Researcher: The target is an intracellular proteinase inhibitor related protein with a CARDB domain, from Natronoarchaeaceae.

Target sequence: MSLEPALSATIDRDVTFRLTVTNAGSTPVELTFRDGRRADIVVYGATTDEECWRWSDGKLFTQAIERVTLAPGDQFEREYVWSDPPSGEYVAVAALTADEDVTARVAVTI

Starting antibody Fv, numbered sequentially along each chain: VH: EVQLLESGGGLVQPGGSLRLSCAASGFLSKAYAISWVRQAPGKGLEWVSAILDVFDSTYYADSVKGRFTISRDNSKNTLYLQMNSLRAEDTAVYYCARTGSVLNLGLALWGRGTLVTVSS VL: QSVLTQPPSVSAAPGQKVTISCSGSSSNIGRYDVSWYQQLPGTAPKLLIYDNNKRPSGIPDRFSGSKSGTSATLGITGLQTGDEADYYCGTSGNSSDYTVFGGGTKLTVL

A model of the two together, with the target as the first chain:
Amino acid sequence: MSLEPALSATIDRDVTFRLTVTNAGSTPVELTFRDGRRADIVVYGATTDEECWRWSDGKLFTQAIERVTLAPGDQFEREYVWSDPPSGEYVAVAALTADEDVTARVAVTI
Amino acid sequence: EVQLLESGGGLVQPGGSLRLSCAASGFLSKAYAISWVRQAPGKGLEWVSAILDVFDSTYYADSVKGRFTISRDNSKNTLYLQMNSLRAEDTAVYYCARTGSVLNLGLALWGRGTLVTVSS
Amino acid sequence: QSVLTQPPSVSAAPGQKVTISCSGSSSNIGRYDVSWYQQLPGTAPKLLIYDNNKRPSGIPDRFSGSKSGTSATLGITGLQTGDEADYYCGTSGNSSDYTVFGGGTKLTVL
Repeated sequence: MSLEPALSATIDRDVTFRLTVTNAGSTPVELTFRDGRRADIVVYGATTDEECWRWSDGKLFTQAIERVTLAPGDQFEREYVWSDPPSGEYVAVAALTADEDVTARVAVTI
Repeated sequence: EVQLLESGGGLVQPGGSLRLSCAASGFLSKAYAISWVRQAPGKGLEWVSAILDVFDSTYYADSVKGRFTISRDNSKNTLYLQMNSLRAEDTAVYYCARTGSVLNLGLALWGRGTLVTVSS
Repeated sequence: QSVLTQPPSVSAAPGQKVTISCSGSSSNIGRYDVSWYQQLPGTAPKLLIYDNNKRPSGIPDRFSGSKSGTSATLGITGLQTGDEADYYCGTSGNSSDYTVFGGGTKLTVL
């Protein structure tokens, strides 16, 4: 499977995470999402390895299965905002909530 | 310091099943990726399976998909590999290995391995 | 069969320098970080290098790593007889599509 994930962070007052998953192959890929999150992101302290923030925390999602087709070169994209984060060093980990298990990580200094 | 110890290896006939365990001497965080890596006699390292439990994510090499199942019991600090429909080419020393940290994605911690022999 | 290509063997005298190459493609080394492992006879592998060029604590600075394009290199200076081992490159990427080791390189110190 030729799915290529990437995760980036833009630091302003808040931190905006952008997850992209690209079909880098030559044939269409069908993504089968297990729930309404479609993707999720968790932030860990870089030196403690302890969970600091999870986007899905306190949110409700459908349990409906959903399928989306990515043509060659197309991307699945999501943005997540971590509001008012404490100063520190962190690693964000993001993944699709799909049968197609891909993950991406980015280090962030705030 | 966290240490990893594999167990459950042994002699089994083709078509048989075996469950490997990897016990940790300390806390296993869901932030780490934990892998099974095997080495056939006289051969190189072959990645087999990994778990990143934070997203219910499991990964398998094509050679074992549908036959092997990786799982983790964090209450017991133990990783498992259920191996079904075993074949002669599955004969190897099986290591469990963990990434070093959320930043160090190299396999920094290794157990000593457990030998699986598939032979009639 | 390995998608990461290493020379099957290298050799040098004590005190000399060797390099071990690892050749991949744009879908692996060109996209993901490289790690290197040492396996002394009869022992489990040991991490020497992660993130292309970083040493874990306790690894002497005579071990070095680099990556350029789709290739990676392990360098060992001041060779010692205790460095005689098999050496493996690998990817430590976050993609569910890919985790591989190179075929290994036997280092002989003569």

Modeller: All structures and binding changes here come from computer predictions, not laboratory measurements.

Researcher: What happens with heavy-chain F to V at position 55, plus light-chain R to F at position 31?

Modeller: Predicted binding is essentially unchanged, so the parent sequence stays. In CDR-H2, F55 covers target D40 to V42 and V93 to A95. The smaller valine meets D40, A95 and T97 in a shifted pose, with a backbone hydrogen bond to R34. Light-chain F31 trades a salt bridge with target E4 for packing against E4 and P5.

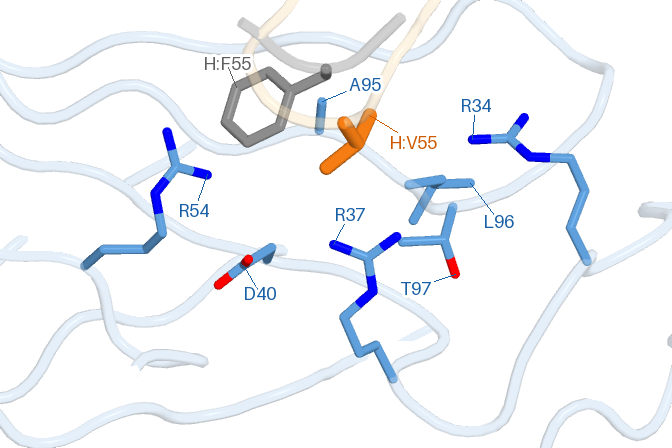
Heavy-chain F to V at position 55 near target R34, D40, A95 and T97, with the old side chain gray, the new orange and the target blue. Only one of the repeated predictions is pictured each time, with dashes for its possible hydrogen bonds; a bond that most other predictions lack is treated as absent in the text.

Researcher: And heavy-chain S to F at position 57?

Modeller: This is predicted to improve binding greatly, and becomes the parent sequence. Serine only grazes target D101, whereas the ring lies against both A95 and D101, probably burying more surface. Heavy-chain F27 also gains contact with target D49 and E50.

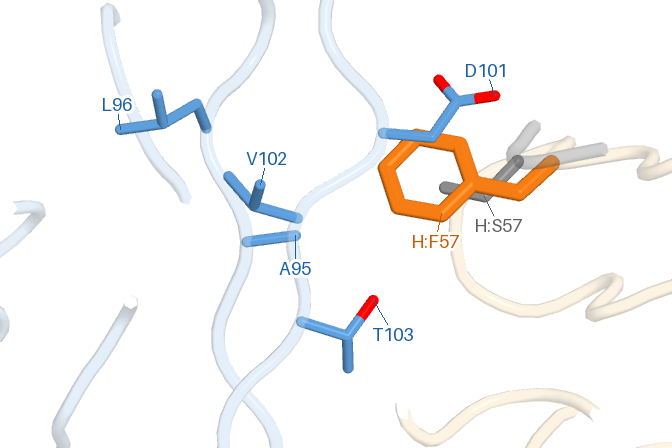
Heavy-chain S to F at position 57, with target A95, D101 and T103.

Researcher: What about heavy-chain F to I at that position?

Modeller: It is far inferior by the score, so F57 stays. Isoleucine hardly reaches target A95 and L96, and heavy-chain F27 and S29 lose their packing on target D49. In this background, a branched side chain apparently cannot replace the flat ring.

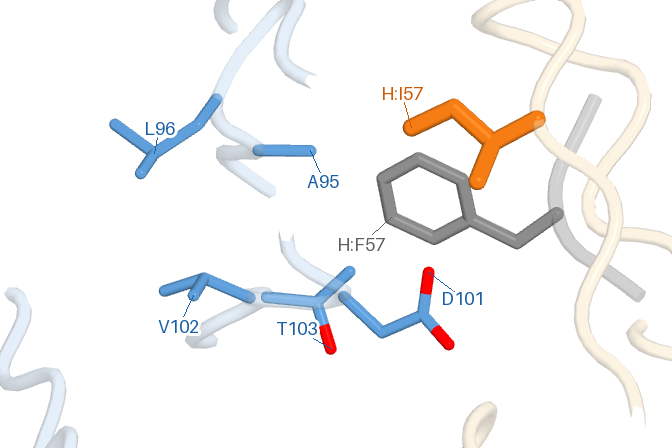
Heavy-chain F to I at position 57, with target A95, L96 and D101.

Researcher: Suppose the heavy chain takes A to M at position 31 and F to E at position 55?

Modeller: The pair is computed to be strongly unfavorable and is dropped. No reliable pose emerges, so the new contacts are unknown. Glutamate would put negative charge beside target D40 and a nonpolar patch, though methionine could also crowd target Y44.

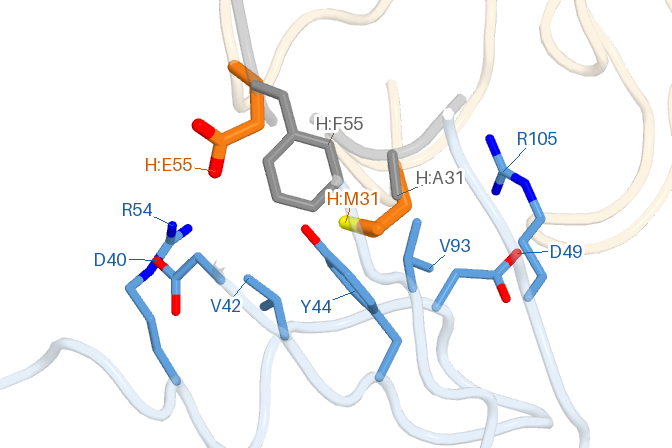
Heavy-chain A to M at position 31 and F to E at position 55, overlaid on the parent pose near target D40, V42 and Y44.

Researcher: And heavy-chain A to L at position 31 with F to Y at position 55?

Modeller: They are predicted to destabilize the complex greatly, and neither is kept. Leucine adds target D49 to alanine's Y44 contact. Tyrosine hydrogen-bonds to the target V93 backbone but loses D40 and A94. Added bulk at either site may disturb the fit.

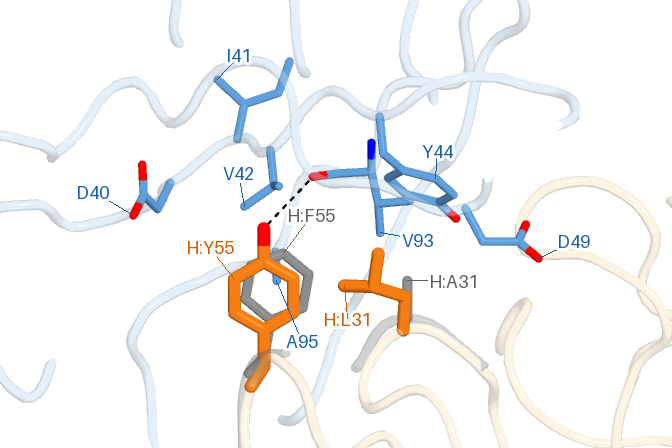
Heavy-chain A to L at position 31 and F to Y at position 55, with target Y44, D49 and V93.

Researcher: How does heavy-chain V to T at position 102 fare with light-chain S to I at position 95?

Modeller: The variant is far inferior by the score and is discarded. In CDR-H3, valine rests against target Y44, D49 and V91; of these, threonine keeps only V91. Its hydroxyl may suit this largely nonpolar spot poorly, but light-chain I95, skimming target D101, T103 and R105, could share the blame.

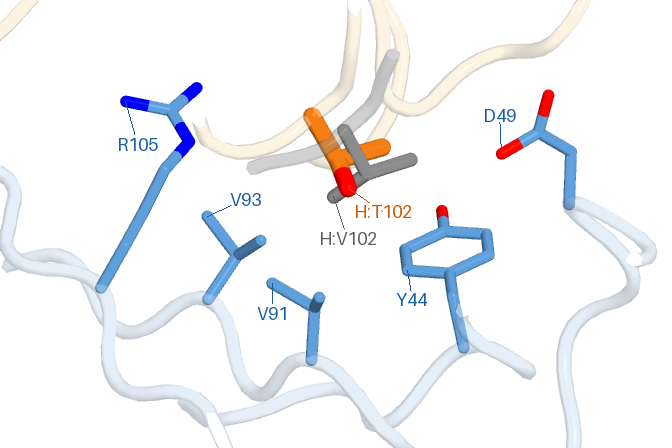
Heavy-chain V to T at position 102, with target Y44, D49 and V91.

Researcher: What about heavy-chain V to I at position 102 alone?

Modeller: It is computed to be neutral, so the parent sequence stands. Isoleucine preserves packing with target Y44, D49 and V91, suggesting room for another carbon. Heavy-chain L103 gains target R105 and V106, while a backbone hydrogen bond to target D49 disappears.

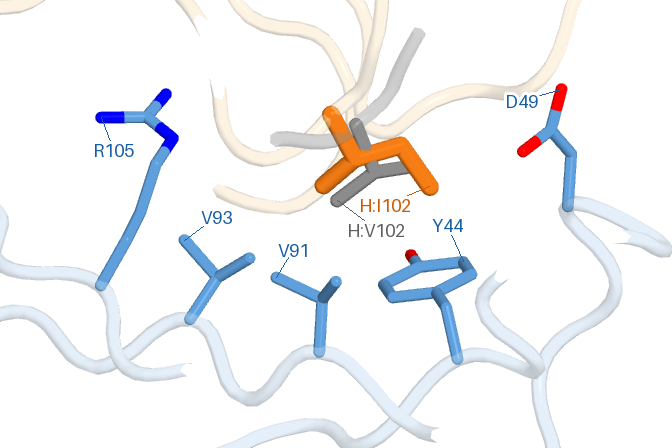
Heavy-chain V to I at position 102, with target Y44, V91 and R105.

Researcher: And heavy-chain F to V at position 55 by itself?

Modeller: That is predicted to impair binding severely, so F55 remains. Valine contacts only target A95 and T97, the pose moves, and heavy-chain F57 loses A95. The ring probably anchors this arrangement. The earlier, tolerated valine came with a light-chain mutation and a parent sequence lacking F57.

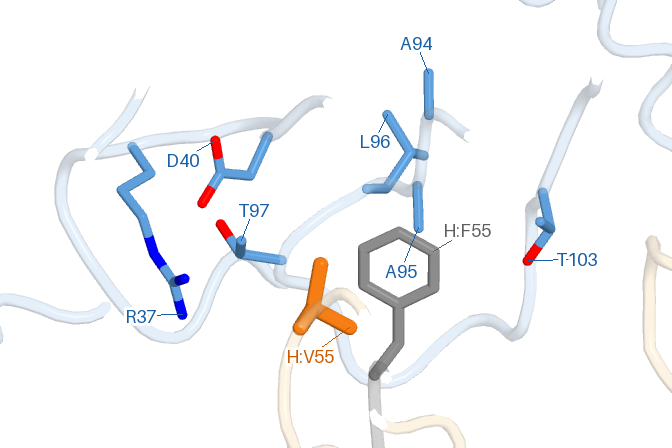
Heavy-chain F to V at position 55, with target D40, A95 and T97.

Researcher: What does heavy-chain S to Y at position 29 do?

Modeller: It is computed to be highly unfavorable and is rejected. This CDR-H1 serine hydrogen-bonds to the target D49 backbone. Tyrosine makes no stable contact, and heavy-chain F27 and Y32 lose their packing on D49. The ring is probably too large for this close approach.

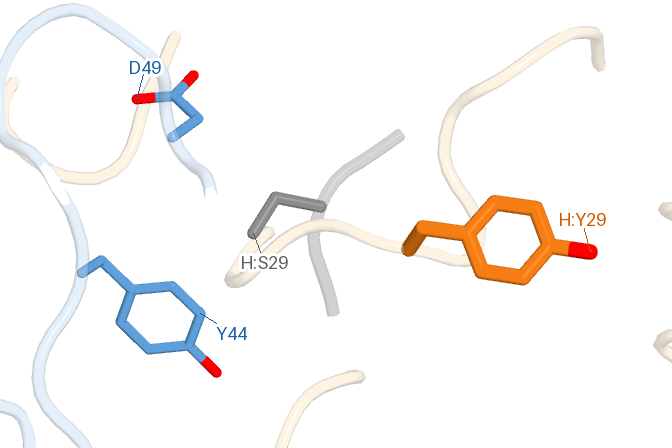
Heavy-chain S to Y at position 29, with target Y44 and D49.

Researcher: How about heavy-chain F to D at position 27 and L to V at position 103?

Modeller: Together they are inferior by the score, and both are set aside. Aspartate gives up the ring's contacts with target D49 and E50, whose charges may repel it. The shorter V103 meets target A46 instead of V91. Either change could be responsible.

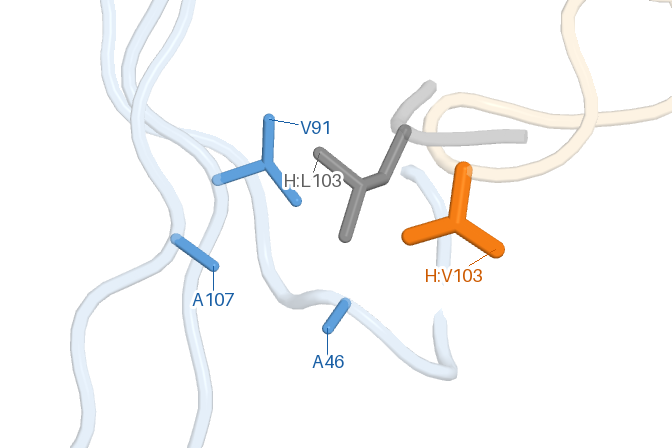
Heavy-chain L to V at position 103, with target A46, V91 and A107.

Researcher: And heavy-chain A to G at position 31 with V to I at position 102?

Modeller: This variant is predicted to stabilize the complex and becomes the parent sequence. Glycine replaces alanine's packing on target Y44 with a backbone hydrogen bond, perhaps by allowing a closer approach. Isoleucine keeps valine's packing partners. It was neutral alone, which points to glycine or the combination.

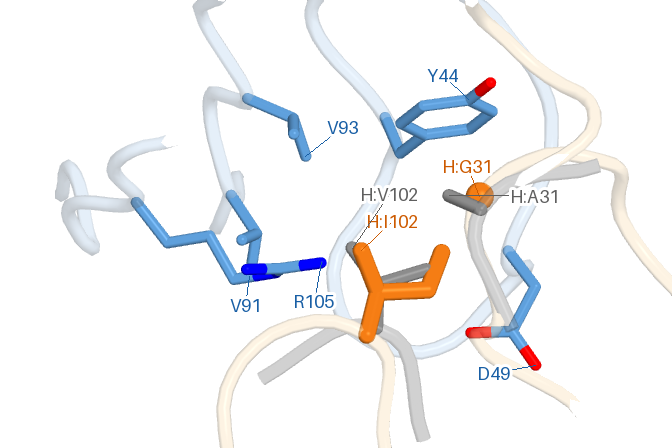
Heavy-chain A to G at position 31 and V to I at position 102, with target Y44, D49 and V91.

Researcher: What about heavy-chain Y to R at position 32?

Modeller: The mutation is predicted to impair binding, so tyrosine stays. Arginine forms a salt bridge with target D49, replacing tyrosine's hydrogen bond and packing. However, heavy-chain S29 and I102 lose contacts with D49, suggesting that fit matters more here than charge pairing.

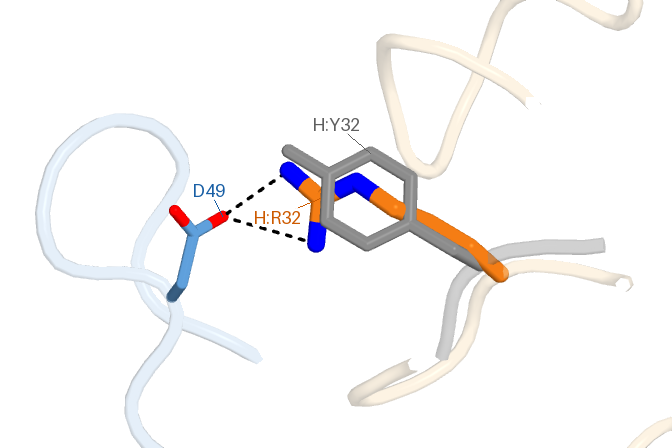
Heavy-chain Y to R at position 32, with target D49.

Researcher: And heavy-chain S to G at position 101 with light-chain N to G at position 94?

Modeller: The variant is level with the parent sequence by the score and is not adopted. Heavy-chain position 101 goes from no lasting contact to brushing target D49, and light-chain position 94 grazes target M1 either way. Both seem peripheral.

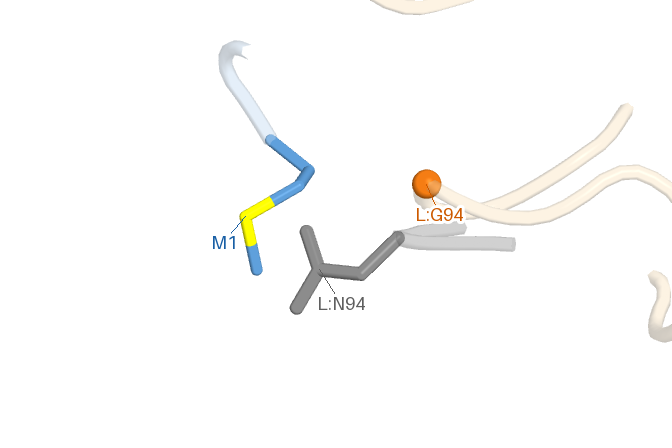
Light-chain N to G at position 94, with target M1.

Researcher: What comes of heavy-chain D to A at position 53 with F to I at position 57?

Modeller: The pair is computed to be favorable and becomes the parent sequence. The contacts do not explain why: position 53 has no persistent target contact before or after, and I57 keeps target D101 but loses A95 and T103. Removing a charge near an acidic target might help. Isoleucine fared badly earlier, so its effect appears to depend on the surrounding sequence.

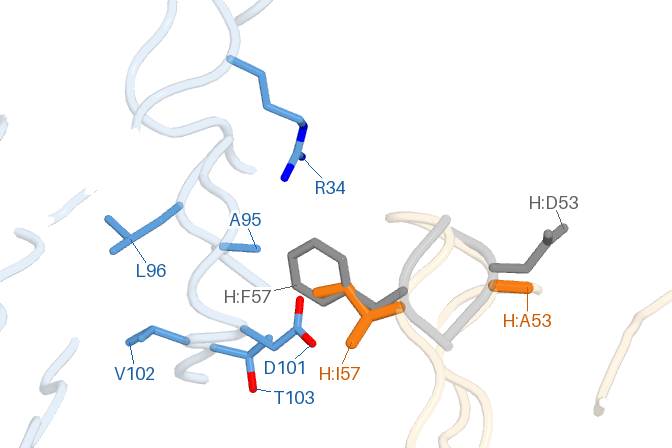
Heavy-chain D to A at position 53 and F to I at position 57, with target A95, D101 and T103.

Researcher: And heavy-chain S to H at position 29?

Modeller: Histidine is predicted to destabilize the complex, so serine is retained. The hydrogen bond to the target D49 backbone disappears, as does heavy-chain F27's packing on D49. As with tyrosine, a ring seems not to fit.

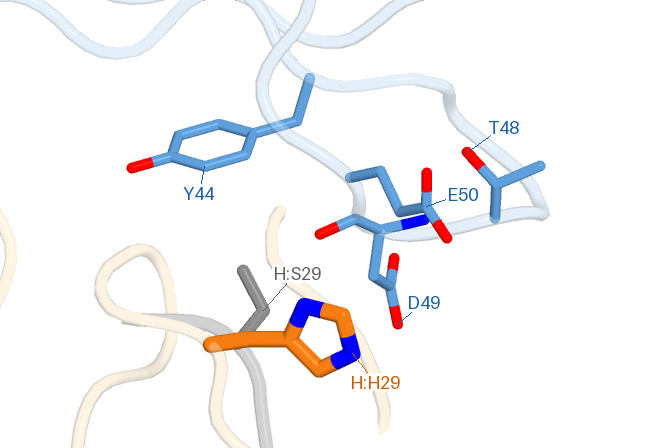
Heavy-chain S to H at position 29, with target T48, D49 and E50.

Researcher: What about heavy-chain S to Q at position 29 and F to K at position 55?

Modeller: This variant is far inferior by the score and is dropped. Its pose is too uncertain to read contacts from. It replaces both the serine that holds target D49 and the ring covering target V42 and V93, so either loss could matter.

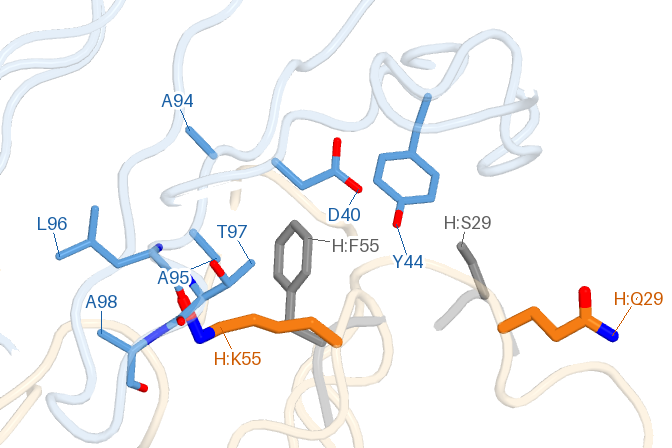
Heavy-chain S to Q at position 29 and F to K at position 55, with target D40, Y44 and A95.

Researcher: And heavy-chain T to S at position 58?

Modeller: Predicted binding is about the same, and the parent sequence stays. Both residues only brush target D101, so threonine's methyl group probably contributes little.

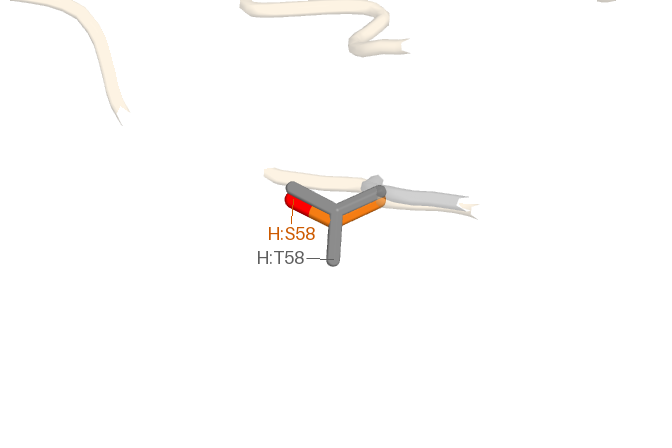
Heavy-chain T to S at position 58, with no target residue near enough to show.

Researcher: Which design is best overall?

Modeller: The one with heavy-chain G31, A53, I57 and I102. It is far superior to the start by the score, with a confidently predicted interface.

Its sequence is: VH: EVQLLESGGGLVQPGGSLRLSCAASGFLSKGYAISWVRQAPGKGLEWVSAILAVFDITYYADSVKGRFTISRDNSKNTLYLQMNSLRAEDTAVYYCARTGSILNLGLALWGRGTLVTVSS VL: QSVLTQPPSVSAAPGQKVTISCSGSSSNIGRYDVSWYQQLPGTAPKLLIYDNNKRPSGIPDRFSGSKSGTSATLGITGLQTGDEADYYCGTSGNSSDYTVFGGGTKLTVL

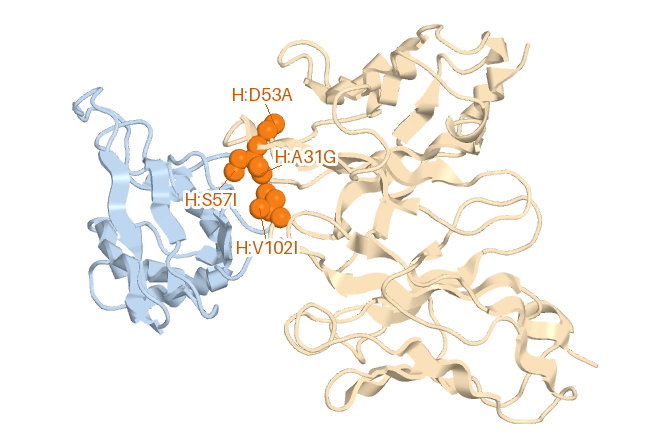
The final complex, with the target pale blue, the binder pale orange and side chains that differ from the start as orange spheres.

Researcher: What does this target want from a binder?

Modeller: The predictions favor nonpolar cover for its strands. Heavy-chain F55 spans target V42 and V93 to A95, beside heavy-chain V54 on target V42 and Y44. Heavy-chain position 102 suits valine or isoleucine against target Y44 and V91, with heavy-chain L103 reaching target V91 and R105 to A107. Near target D101, heavy-chain position 57 favors a hydrophobic residue, phenylalanine or isoleucine depending on context.

Around target D49 and E50, they favor a close fit from heavy-chain F27, a small hydrogen-bonding S29 and aromatic Y32, with glycine at 31 near target Y44. Light-chain R31 and D97 form salt bridges with target E4 and R105, though their individual value is untested.

The predictions argue against rings at heavy-chain position 29, replacing heavy-chain F55, and trading heavy-chain Y32 for a charge. Bulk at heavy-chain 31, acid at 27 and a polar residue at 102 also look risky, although each appears only alongside another mutation.